The target is a HeH/LEM domain-containing protein from Alcaligenaceae, possibly a single domain of it. The binder, an antibody Fv, sits on a helix rich in basic residues and on the loops to either side. All structures and binding outcomes here are computed, and experiments might show otherwise.

Target sequence: MKILYTTKHQDIPAGLSVRNPQYFEKPEQGVKAVYVDGDYPNIVQAYQGLGVDVEVVTIGDAEQAPVDPTDMGLPALRKHLKALGIEFDPKATKDELLALLPPKE

Starting design: VH: QVQLVQSGAEVKKPGSSVKVSCKASGYTFTDARIHWVRQAPGQGLEWMGEIQPSSGATDYNQRFKGRVTITADESTSTAYMELSSLRSEDTAVYYCARSIYDLEGAFDIWGQGTLVTVSS VL: DIVMTQTPLSLSVTPGQPASISCRSSQSLQFGNRFTGLHWYLQKPGQSPQLLIYEVSNRFSGVPDRFSGSGSGTDFTLKISRVEAEDVGVYYCMQVLIYPFTFGQGTKLEIK

Folding the sequences together gives this model.
């Protein structure tokens, strides 16, 4: 099985099983190759630790506006922390989540 | 089985306050955030703010500038929204809605709405 | 605040025909390619809003597969492949990237 981790739902290559990287908790079994659309070091490290080939790709347009973490909605802030591999309490407040961020991006 | 049940319709005079309740059932109240959204007659939806019931932490739409206060009572699984210094423009249906973490901030359950009419 | 702009504001469709609703944001709703904070709701006449699509394209439980969402950055689309009478109501997009959360002004779908 080959997995593509992407939040996009357009222009998906054929022959890949698609997963939302935002819901990632642990590697799946029986995976021969992993493609990661975007910057998800937790996914890359988890599969590389199992000896699975991992390739970072870009599906579609990669242009993004900067977002100040203090202005982020809680859903976005939580996903940012997950992408950094930082654990947090599911019930954490915005201030508690902001305190977990590294001093600079 | 998951429900949000709101208090009944209210008629208010300008300058007064209203407090709308939203009672949750069928899930663990502290596992989700509660949001308040209003809809003026024939108009769209406007997000007013949210609360995390376990901590009491809130976030408000600054358009309301301290006129809105959102609270929660864990012992009764009930959230409240109080809007003060009412004006005729505050005539609207007020909804509570929950968000759970698995749906990326989407509001999966909505209360039935509470009509608040502000008239002199 | 992020302004969400829906087009058209009103849509009249013959049953069985497709419908398409556009939602555009005043800034990108994507953050680091990991999160796209856009959701779609339907408010049927006399009812509370109900969730249709979360995070651009994920159908909520019980939503028929004739509903699909797509888009990225600032430009998002909800499609109904074959409109049915029960699809009548007002459709709203909502962003949750930045506080305050904001909705589009709504698109009213009617049957002609």
């Amino acid at each position: 099985m080959k997995i593509l981790y992407t939040t996009k739902h357009q222009d998906i290559p054929a022959g890949l099983s698609v997963r939302n990287p935002q819901y990632f908790e642990k590697p799946e079994q029986g995976v021969k190759a992993v493609y990661v659309d975007g910057d998800y070091p937790n996914i890359v490290q988890a599969y590389q630790g199992l000896g699975v080939d991992v390739e970072v790709v870009t599906i579609g347009d990669a242009e993004q506006a900067p977002v100040d973490p203090t202005d982020m909605g809680l859903p976005a802030l939580r996903k940012h922390l997950k992408a950094l591999g930082i654990e947090f309490d599911p019930k954490a407040t915005k201030d508690e989540l902001l305190a977990l961020l590294p001093p600079k991006e | 089985q998951v429900q949000l049940v709101q208090s009944g319709a209210e008629v208010k005079k300008p300058g007064s306050s209203v407090k709308v309740s939203c009672k949750a059932s069928g899930y663990t109240f502290t596992d989700a955030r509660i949001h308040w959204v209003r809809q003026a007659p024939g108009q769209g939806l406007e997000w007013m703010g949210e609360i995390q019931p376990s901590s009491g932490a809130t976030d408000y739409n600054q358009r309301f500038k301290g006129r809105v206060t959102i609270t929660a009572d864990e012992s009764t699984s009930t959230a409240y929204m109080e809007l003060s210094s009412l004006r005729s423009e505050d005539t609207a249906v007020y909804y509570c809605a929950r968000s759970i973490y698995d749906l990326e901030g989407a509001f999966d359950i909505w209360g039935q709405g509470t009509l608040v009419t502000v008239s002199s | 605040d992020i302004v969400m702009t829906q087009t058209p504001l009103s849509l009249s469709v013959t049953p069985g025909q497709p419908a398409s609703i556009s939602c555009r944001s005043s800034q990108s709703l994507q953050f680091g390619n990991r999160f796209t904070g856009l959701h779609w709701y339907l408010q049927k006449p006399g009812q509370s809003p109900q969730l249709l699509i979360y995070e651009v394209s994920n159908r909520f439980s019980g939503v028929p597969d004739r509903f699909s969402g797509s888009g990225s950055g600032t430009d998002f689309t909800l499609k109904i492949s074959r409109v049915e009478a029960e699809d009548v109501g007002v459709y709203y997009c909502m962003q949750v990237l930045i506080y305050p959360f904001t909705f589009g002004q709504g698109t009213k779908l009617e049957i002609k």

Numbering is sequential along each chain. Binder residues are marked VH or VL, and unmarked residues belong to the target. Each trial modifies the best design so far, and its mutations carry forward only where stated.

Trial 1 puts glycine in place of VH Ser54, which grazes Lys91, and asparagine in place of VL Tyr99, which lies against Met72, Gly73 and Lys94 and hydrogen-bonds to the backbones of Asp71 and Leu74. The variant is predicted to bind about as well. Of these contacts, only the bond to Asp71 survives, presumably because it joins backbone to backbone.

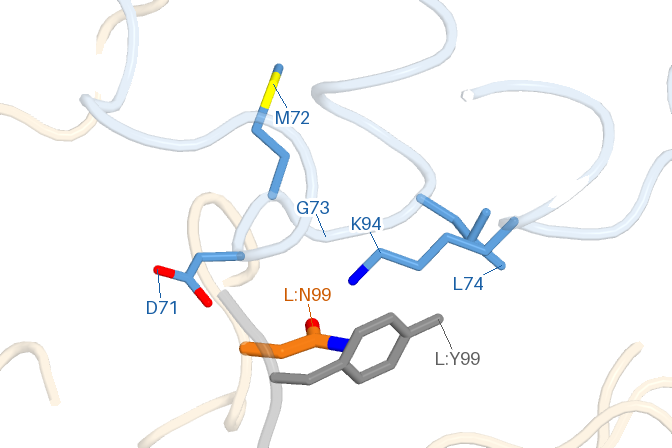
Asparagine in place of VL Tyr99 near Asp71 and Lys94, with the old side chain gray, the new one orange and target residues blue. Here and below, any dashes link polar atoms that lie close in one sampled model; some don't hold up in repeat predictions, and the text doesn't count them.

Trial 2 puts aspartate in place of VH Ser54, the CDR-H2 residue brushing Lys91. Against the best design so far, it ranks about equally in predicted binding. Aspartate also only brushes the lysine, probably too lightly for their opposite charges to matter.

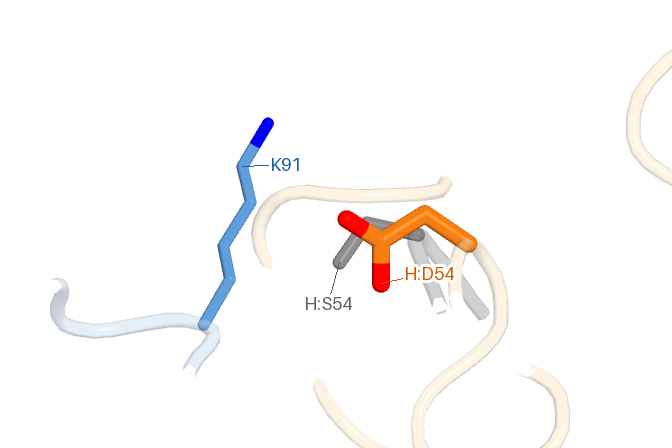
Aspartate in place of VH Ser54, beside Lys91.

Trial 3 puts aspartate in place of VH Glu104, which forms a salt bridge from CDR-H3 to Lys79. The modelled binder plausibly binds much the same. The bridge persists, suggesting that the shorter acid reaches far enough.

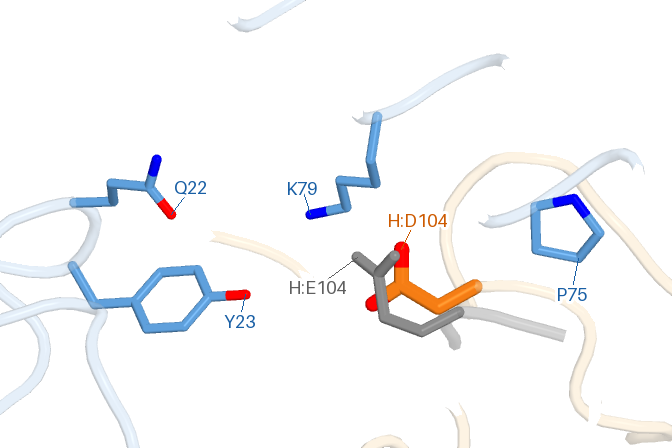
Aspartate in place of VH Glu104, with Pro75 and Lys79.

Trial 4 puts glutamate in place of VL Tyr54, a framework residue without lasting target contact. Computed binding is about as strong as before. The pose shifts, but glutamate finds no steady partner either, which may explain the indifference.

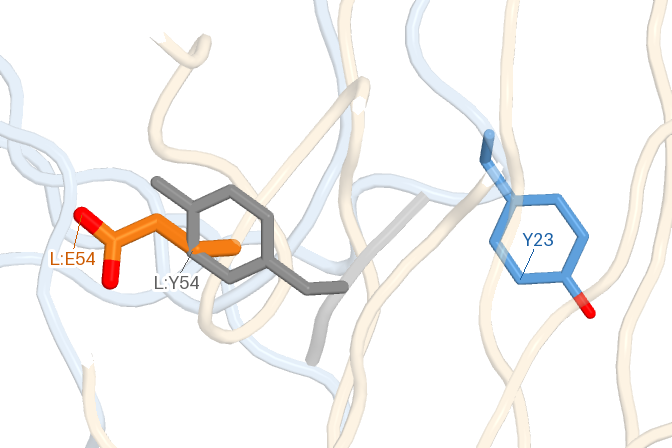
Glutamate in place of VL Tyr54, with Tyr23.

Trial 5 puts threonine in place of VL Phe35, a CDR-L1 residue resting on Pro75, Ala76 and Lys79. The predicted grip neither tightens nor loosens appreciably. The variant cannot be placed reliably, so contacts do not explain why losing the ring is tolerated.

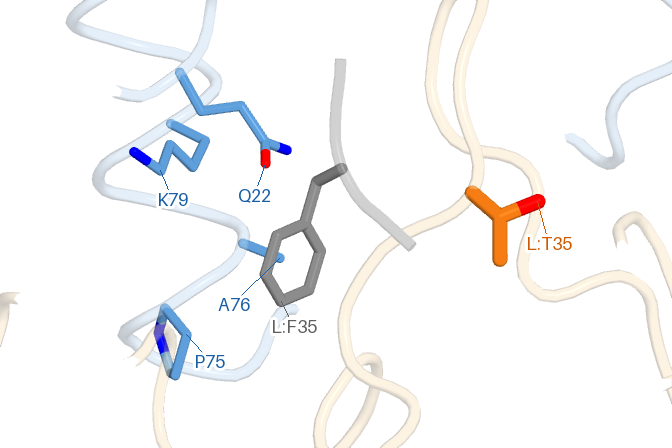
Threonine in place of VL Phe35, overlaid on the earlier pose with Pro75, Ala76 and Lys79.

Trial 6 puts tryptophan in place of VH Glu104, the partner of Lys79. The variant is expected to bind about as well. In a shifted pose, the indole lies along Arg78, Lys79 and Lys82, while VL Glu55 pairs with Lys79. These contacts may offset the lost salt bridge.

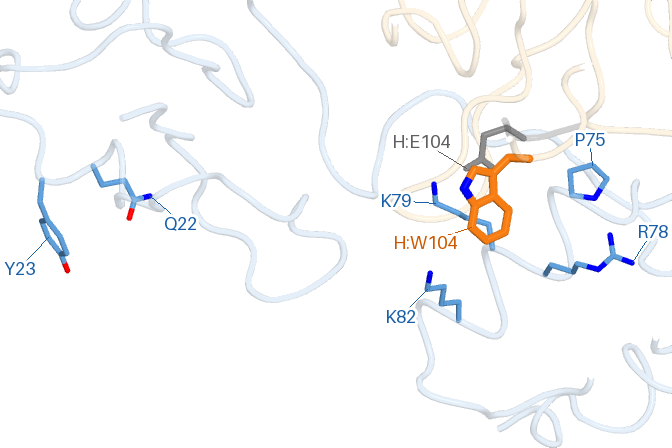
Tryptophan in place of VH Glu104, with Arg78, Lys79 and Lys82.

Trial 7 puts glycine in place of VL Arg34, which touches Ala83 from CDR-L1. Predicted binding ranks about level with the best design so far. Glycine merely skims Lys79, so the arginine probably offers little net benefit.

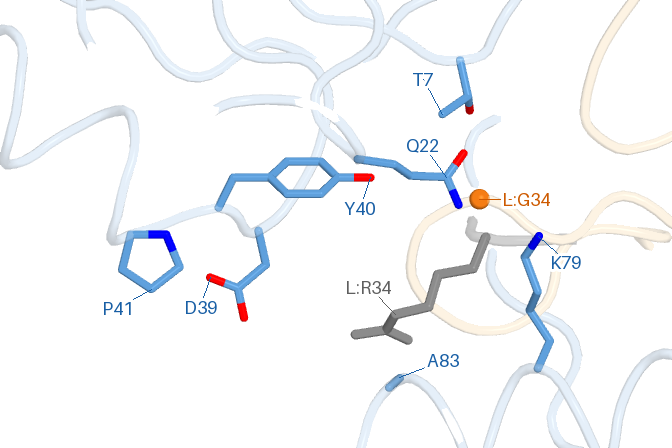
Glycine in place of VL Arg34, with Lys79 and Ala83.

Trial 8 combines glycine in place of VL Arg34, beside Ala83, with lysine in place of VL Ile98, which contacts Val67 and Asp71. As modelled, the binder plausibly holds the target about equally well. The pose is too uncertain to support a structural explanation.

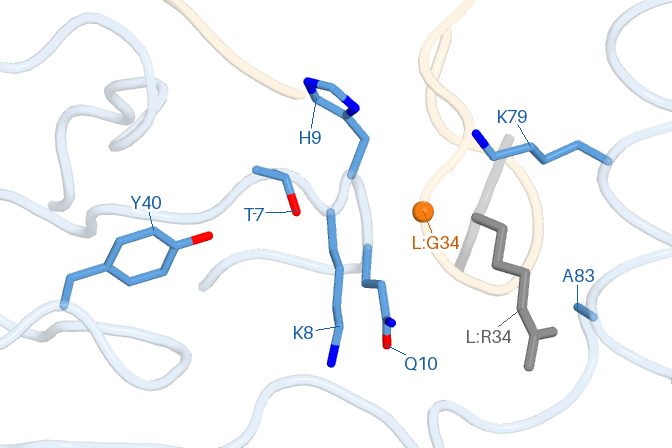
Glycine in place of VL Arg34, with Tyr40, Lys79 and Ala83.

Trial 9 puts tyrosine in place of VL Arg34, again at the Ala83 contact. Computed binding is stronger than in the best design so far, and the mutation is kept. The pose shifts, and the ring lies against Lys79, His80 and Ala83, with a hydrogen bond to His80. A neutral aromatic that can hydrogen-bond likely suits this basic helix better than another positive charge.

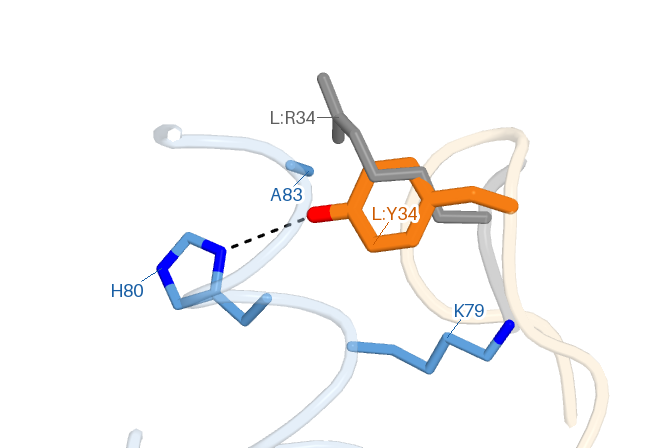
Tyrosine in place of VL Arg34 near Lys79, His80 and Ala83, with the old binder overlaid on the new pose.

Trial 10 puts asparagine in place of VL Tyr99, the CDR-L3 residue spanning Asp71 to Leu74 and touching Lys94. The predicted grip stays much the same. The pose shifts and, as in trial 1, the position retains only its backbone bond to Asp71, suggesting that the ring is dispensable despite its contacts.

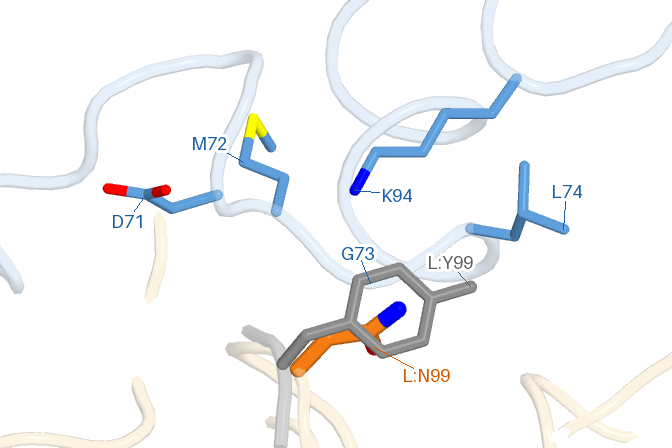
Asparagine in place of VL Tyr99, with Asp71 to Leu74 and Lys94.

Trial 11 puts aspartate in place of VH Arg33, a CDR-H1 residue that touches Leu74, hydrogen-bonds to the Ala92 backbone and sits close to Arg78. The variant is predicted to bind better, and the mutation carries forward. Aspartate forms a salt bridge with Arg78, while VH Gln52 takes over the Leu74 and Ala92 contacts in a shifted pose. Turning repulsion into attraction probably outweighs losses elsewhere, including a hydrogen bond from VH Tyr101 to Lys82.

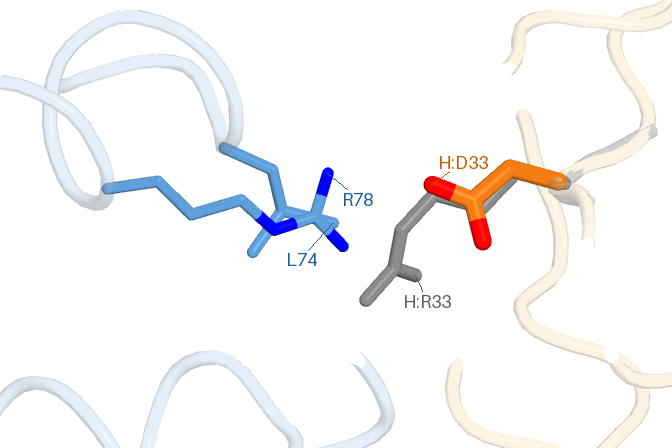
Aspartate in place of VH Arg33 near Leu74 and Arg78, with the old binder overlaid on the new pose.

Trial 12 puts arginine in place of both VH Asp33, the partner of Arg78, and VH Gly105, which grazes Pro75 from CDR-H3. Against the best design so far, predicted binding ranks far lower. The binder adopts a different pose, with VH Arg33 lacking a steady partner and VH Arg105 meeting Gly15 and the backbones of Ala14 and Leu16. The lost salt bridge and added bulk may both contribute, but this trial cannot separate them.

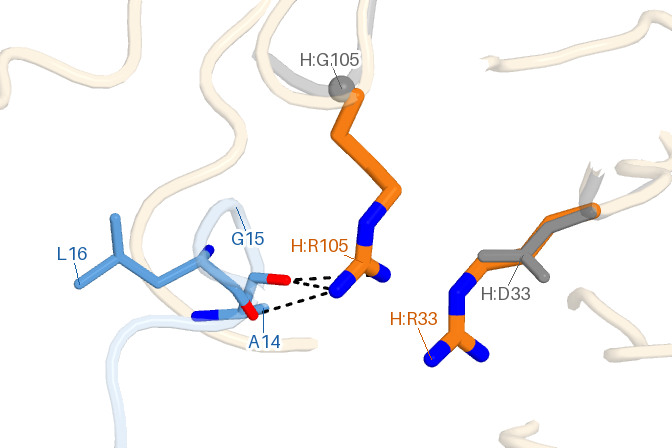
Arginine in place of VH Asp33 and VH Gly105, with Ala14 to Leu16 and the old binder overlaid on the new pose.

Trial 13 puts tyrosine in place of VH Ala57, which rests on Thr93, and threonine in place of VH Gly105, next to Pro75. The modelled binder plausibly binds far worse. Tyrosine reaches Thr93 and Lys94, threonine presses on Pro75, and VH Thr30 loses a hydrogen bond to Lys91. Either larger side chain might crowd the interface.

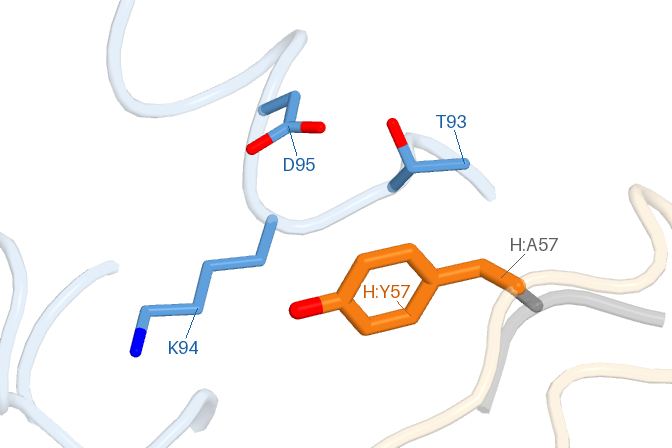
Tyrosine in place of VH Ala57, with Thr93, Lys94 and Asp95.

Trial 14 puts tyrosine in place of VH Leu103, which has no lasting target contact, and phenylalanine in place of VL Leu97, whose backbone bonds to that of Gly73. Computed binding is about as strong as before. In a shifted pose, tyrosine stays unengaged, while phenylalanine keeps the backbone bond and adds contacts with Val67 and Ala76. The extra packing apparently brings little.

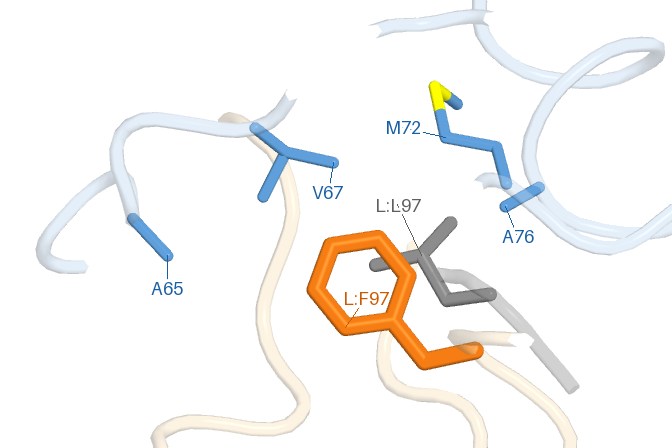
Phenylalanine in place of VL Leu97, with Val67, Met72 and Ala76.

Trial 15 puts leucine in place of VH Gly105, at the edge of Pro75. The predicted grip loosens sharply. No reliable pose emerges, but this substitution alone suffices for a large loss, perhaps because the loop needs glycine's small size or flexibility.

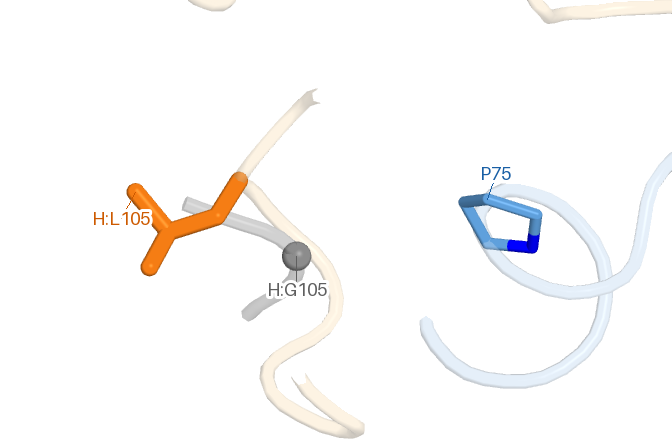
Leucine in place of VH Gly105, with Pro75.

Trial 16 puts isoleucine in place of VL Phe35, which covers Pro75, Ala76 and Lys79. The variant is expected to bind about as well. The pose shifts, leaving isoleucine with a backbone hydrogen bond to Lys79. New CDR-L1 contacts with Thr58, Glu63 and Pro66 may compensate for losses that include the VH Glu104 salt bridge and the VL Tyr34 hydrogen bond.

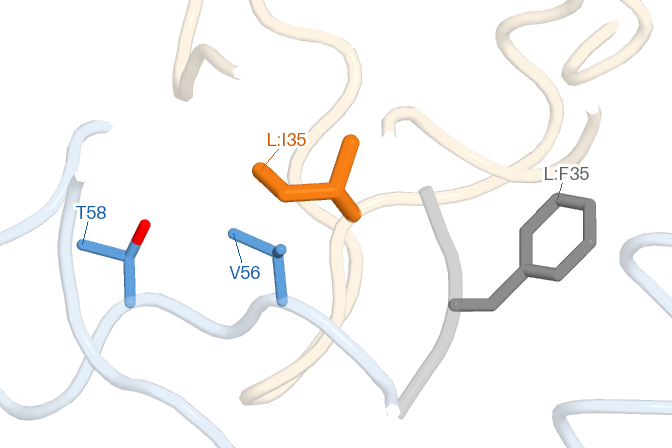
Isoleucine in place of VL Phe35, with Val56, Thr58 and the old binder overlaid on the new pose.

Trial 17 puts aspartate in place of VH Ser54, now resting against Lys91, and leucine in place of VL Phe31, which contacts Val67, Met72 and His80. Predicted binding ranks above the best design so far, and both mutations are kept. Aspartate stays against Lys91 without a salt bridge, while leucine retains Val67 and Met72 and trades His80 for Ala76. Leucine may fit this nonpolar patch better, and aspartate may benefit from the nearby positive charge. Aspartate alone makes little difference in trial 2, but that background differs, so neither mutation can take sole credit.

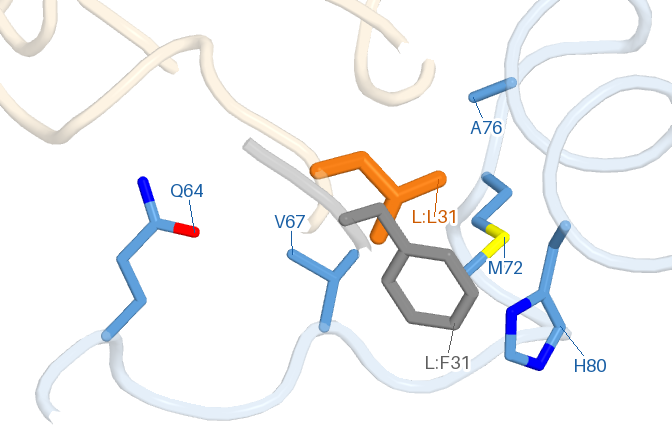
Leucine in place of VL Phe31, with Val67, Met72, Ala76 and His80.

Trial 18 puts asparagine in place of VH Gly105, which lightly touches Pro75. As modelled, the binder plausibly binds much more weakly. Asparagine sits against Pro75. Since polar asparagine and nonpolar leucine both fare badly, limited room or backbone geometry is a likelier cause than polarity.

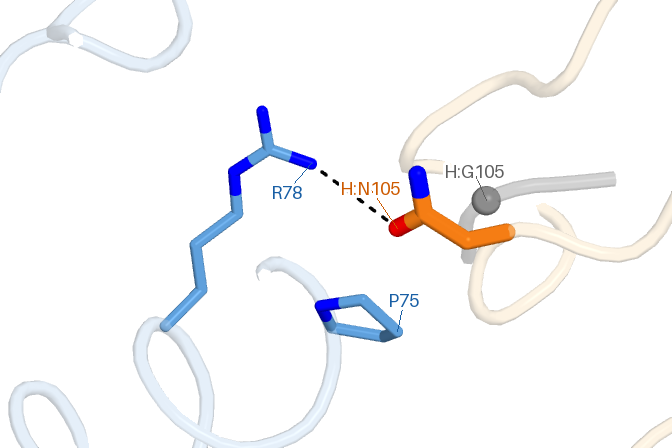
Asparagine in place of VH Gly105, with Pro75 and Arg78.

The best design overall comes from trial 17 and carries VH Asp33, VH Asp54, VL Leu31 and VL Tyr34. It ranks far above the start in predicted binding, and its interface is modelled with moderate confidence.

Final design: VH: QVQLVQSGAEVKKPGSSVKVSCKASGYTFTDADIHWVRQAPGQGLEWMGEIQPDSGATDYNQRFKGRVTITADESTSTAYMELSSLRSEDTAVYYCARSIYDLEGAFDIWGQGTLVTVSS VL: DIVMTQTPLSLSVTPGQPASISCRSSQSLQLGNYFTGLHWYLQKPGQSPQLLIYEVSNRFSGVPDRFSGSGSGTDFTLKISRVEAEDVGVYYCMQVLIYPFTFGQGTKLEIK

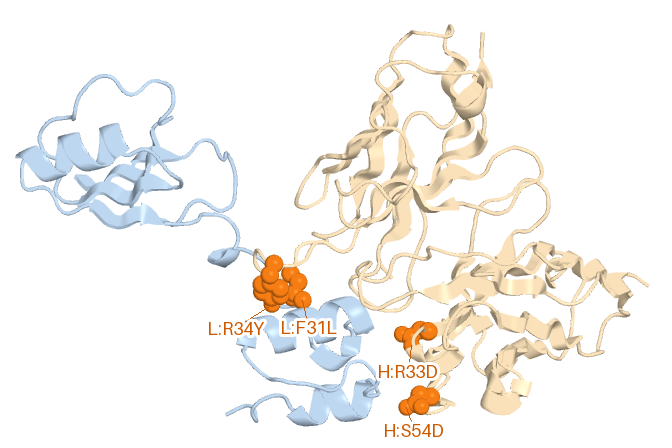
The final complex, with the target pale blue, the binder pale orange and side chains that differ from the start as orange spheres.

The predictions favor a binder that meets this target's basic face with acids, above all VH Asp33 opposite Arg78. VH Asp31 and VH Asp54 face Lys91, and VH Glu104 pairs with Lys79, although aspartate or tryptophan serves about equally in its place. They also favor a hydrogen-bonding aromatic at VL position 34, against His80, and leucine at VL position 31, against Val67, Met72 and Ala76, the latter tested only together with VH Asp54. VL positions 97 and 99 hold Gly73 and Asp71 through the backbone and tolerate the substitutions tried. The predictions argue against a positive charge at VH position 33 and against replacing VH Gly105, since every variant lacking that glycine is computed to bind far worse, even when it gains contact with Pro75.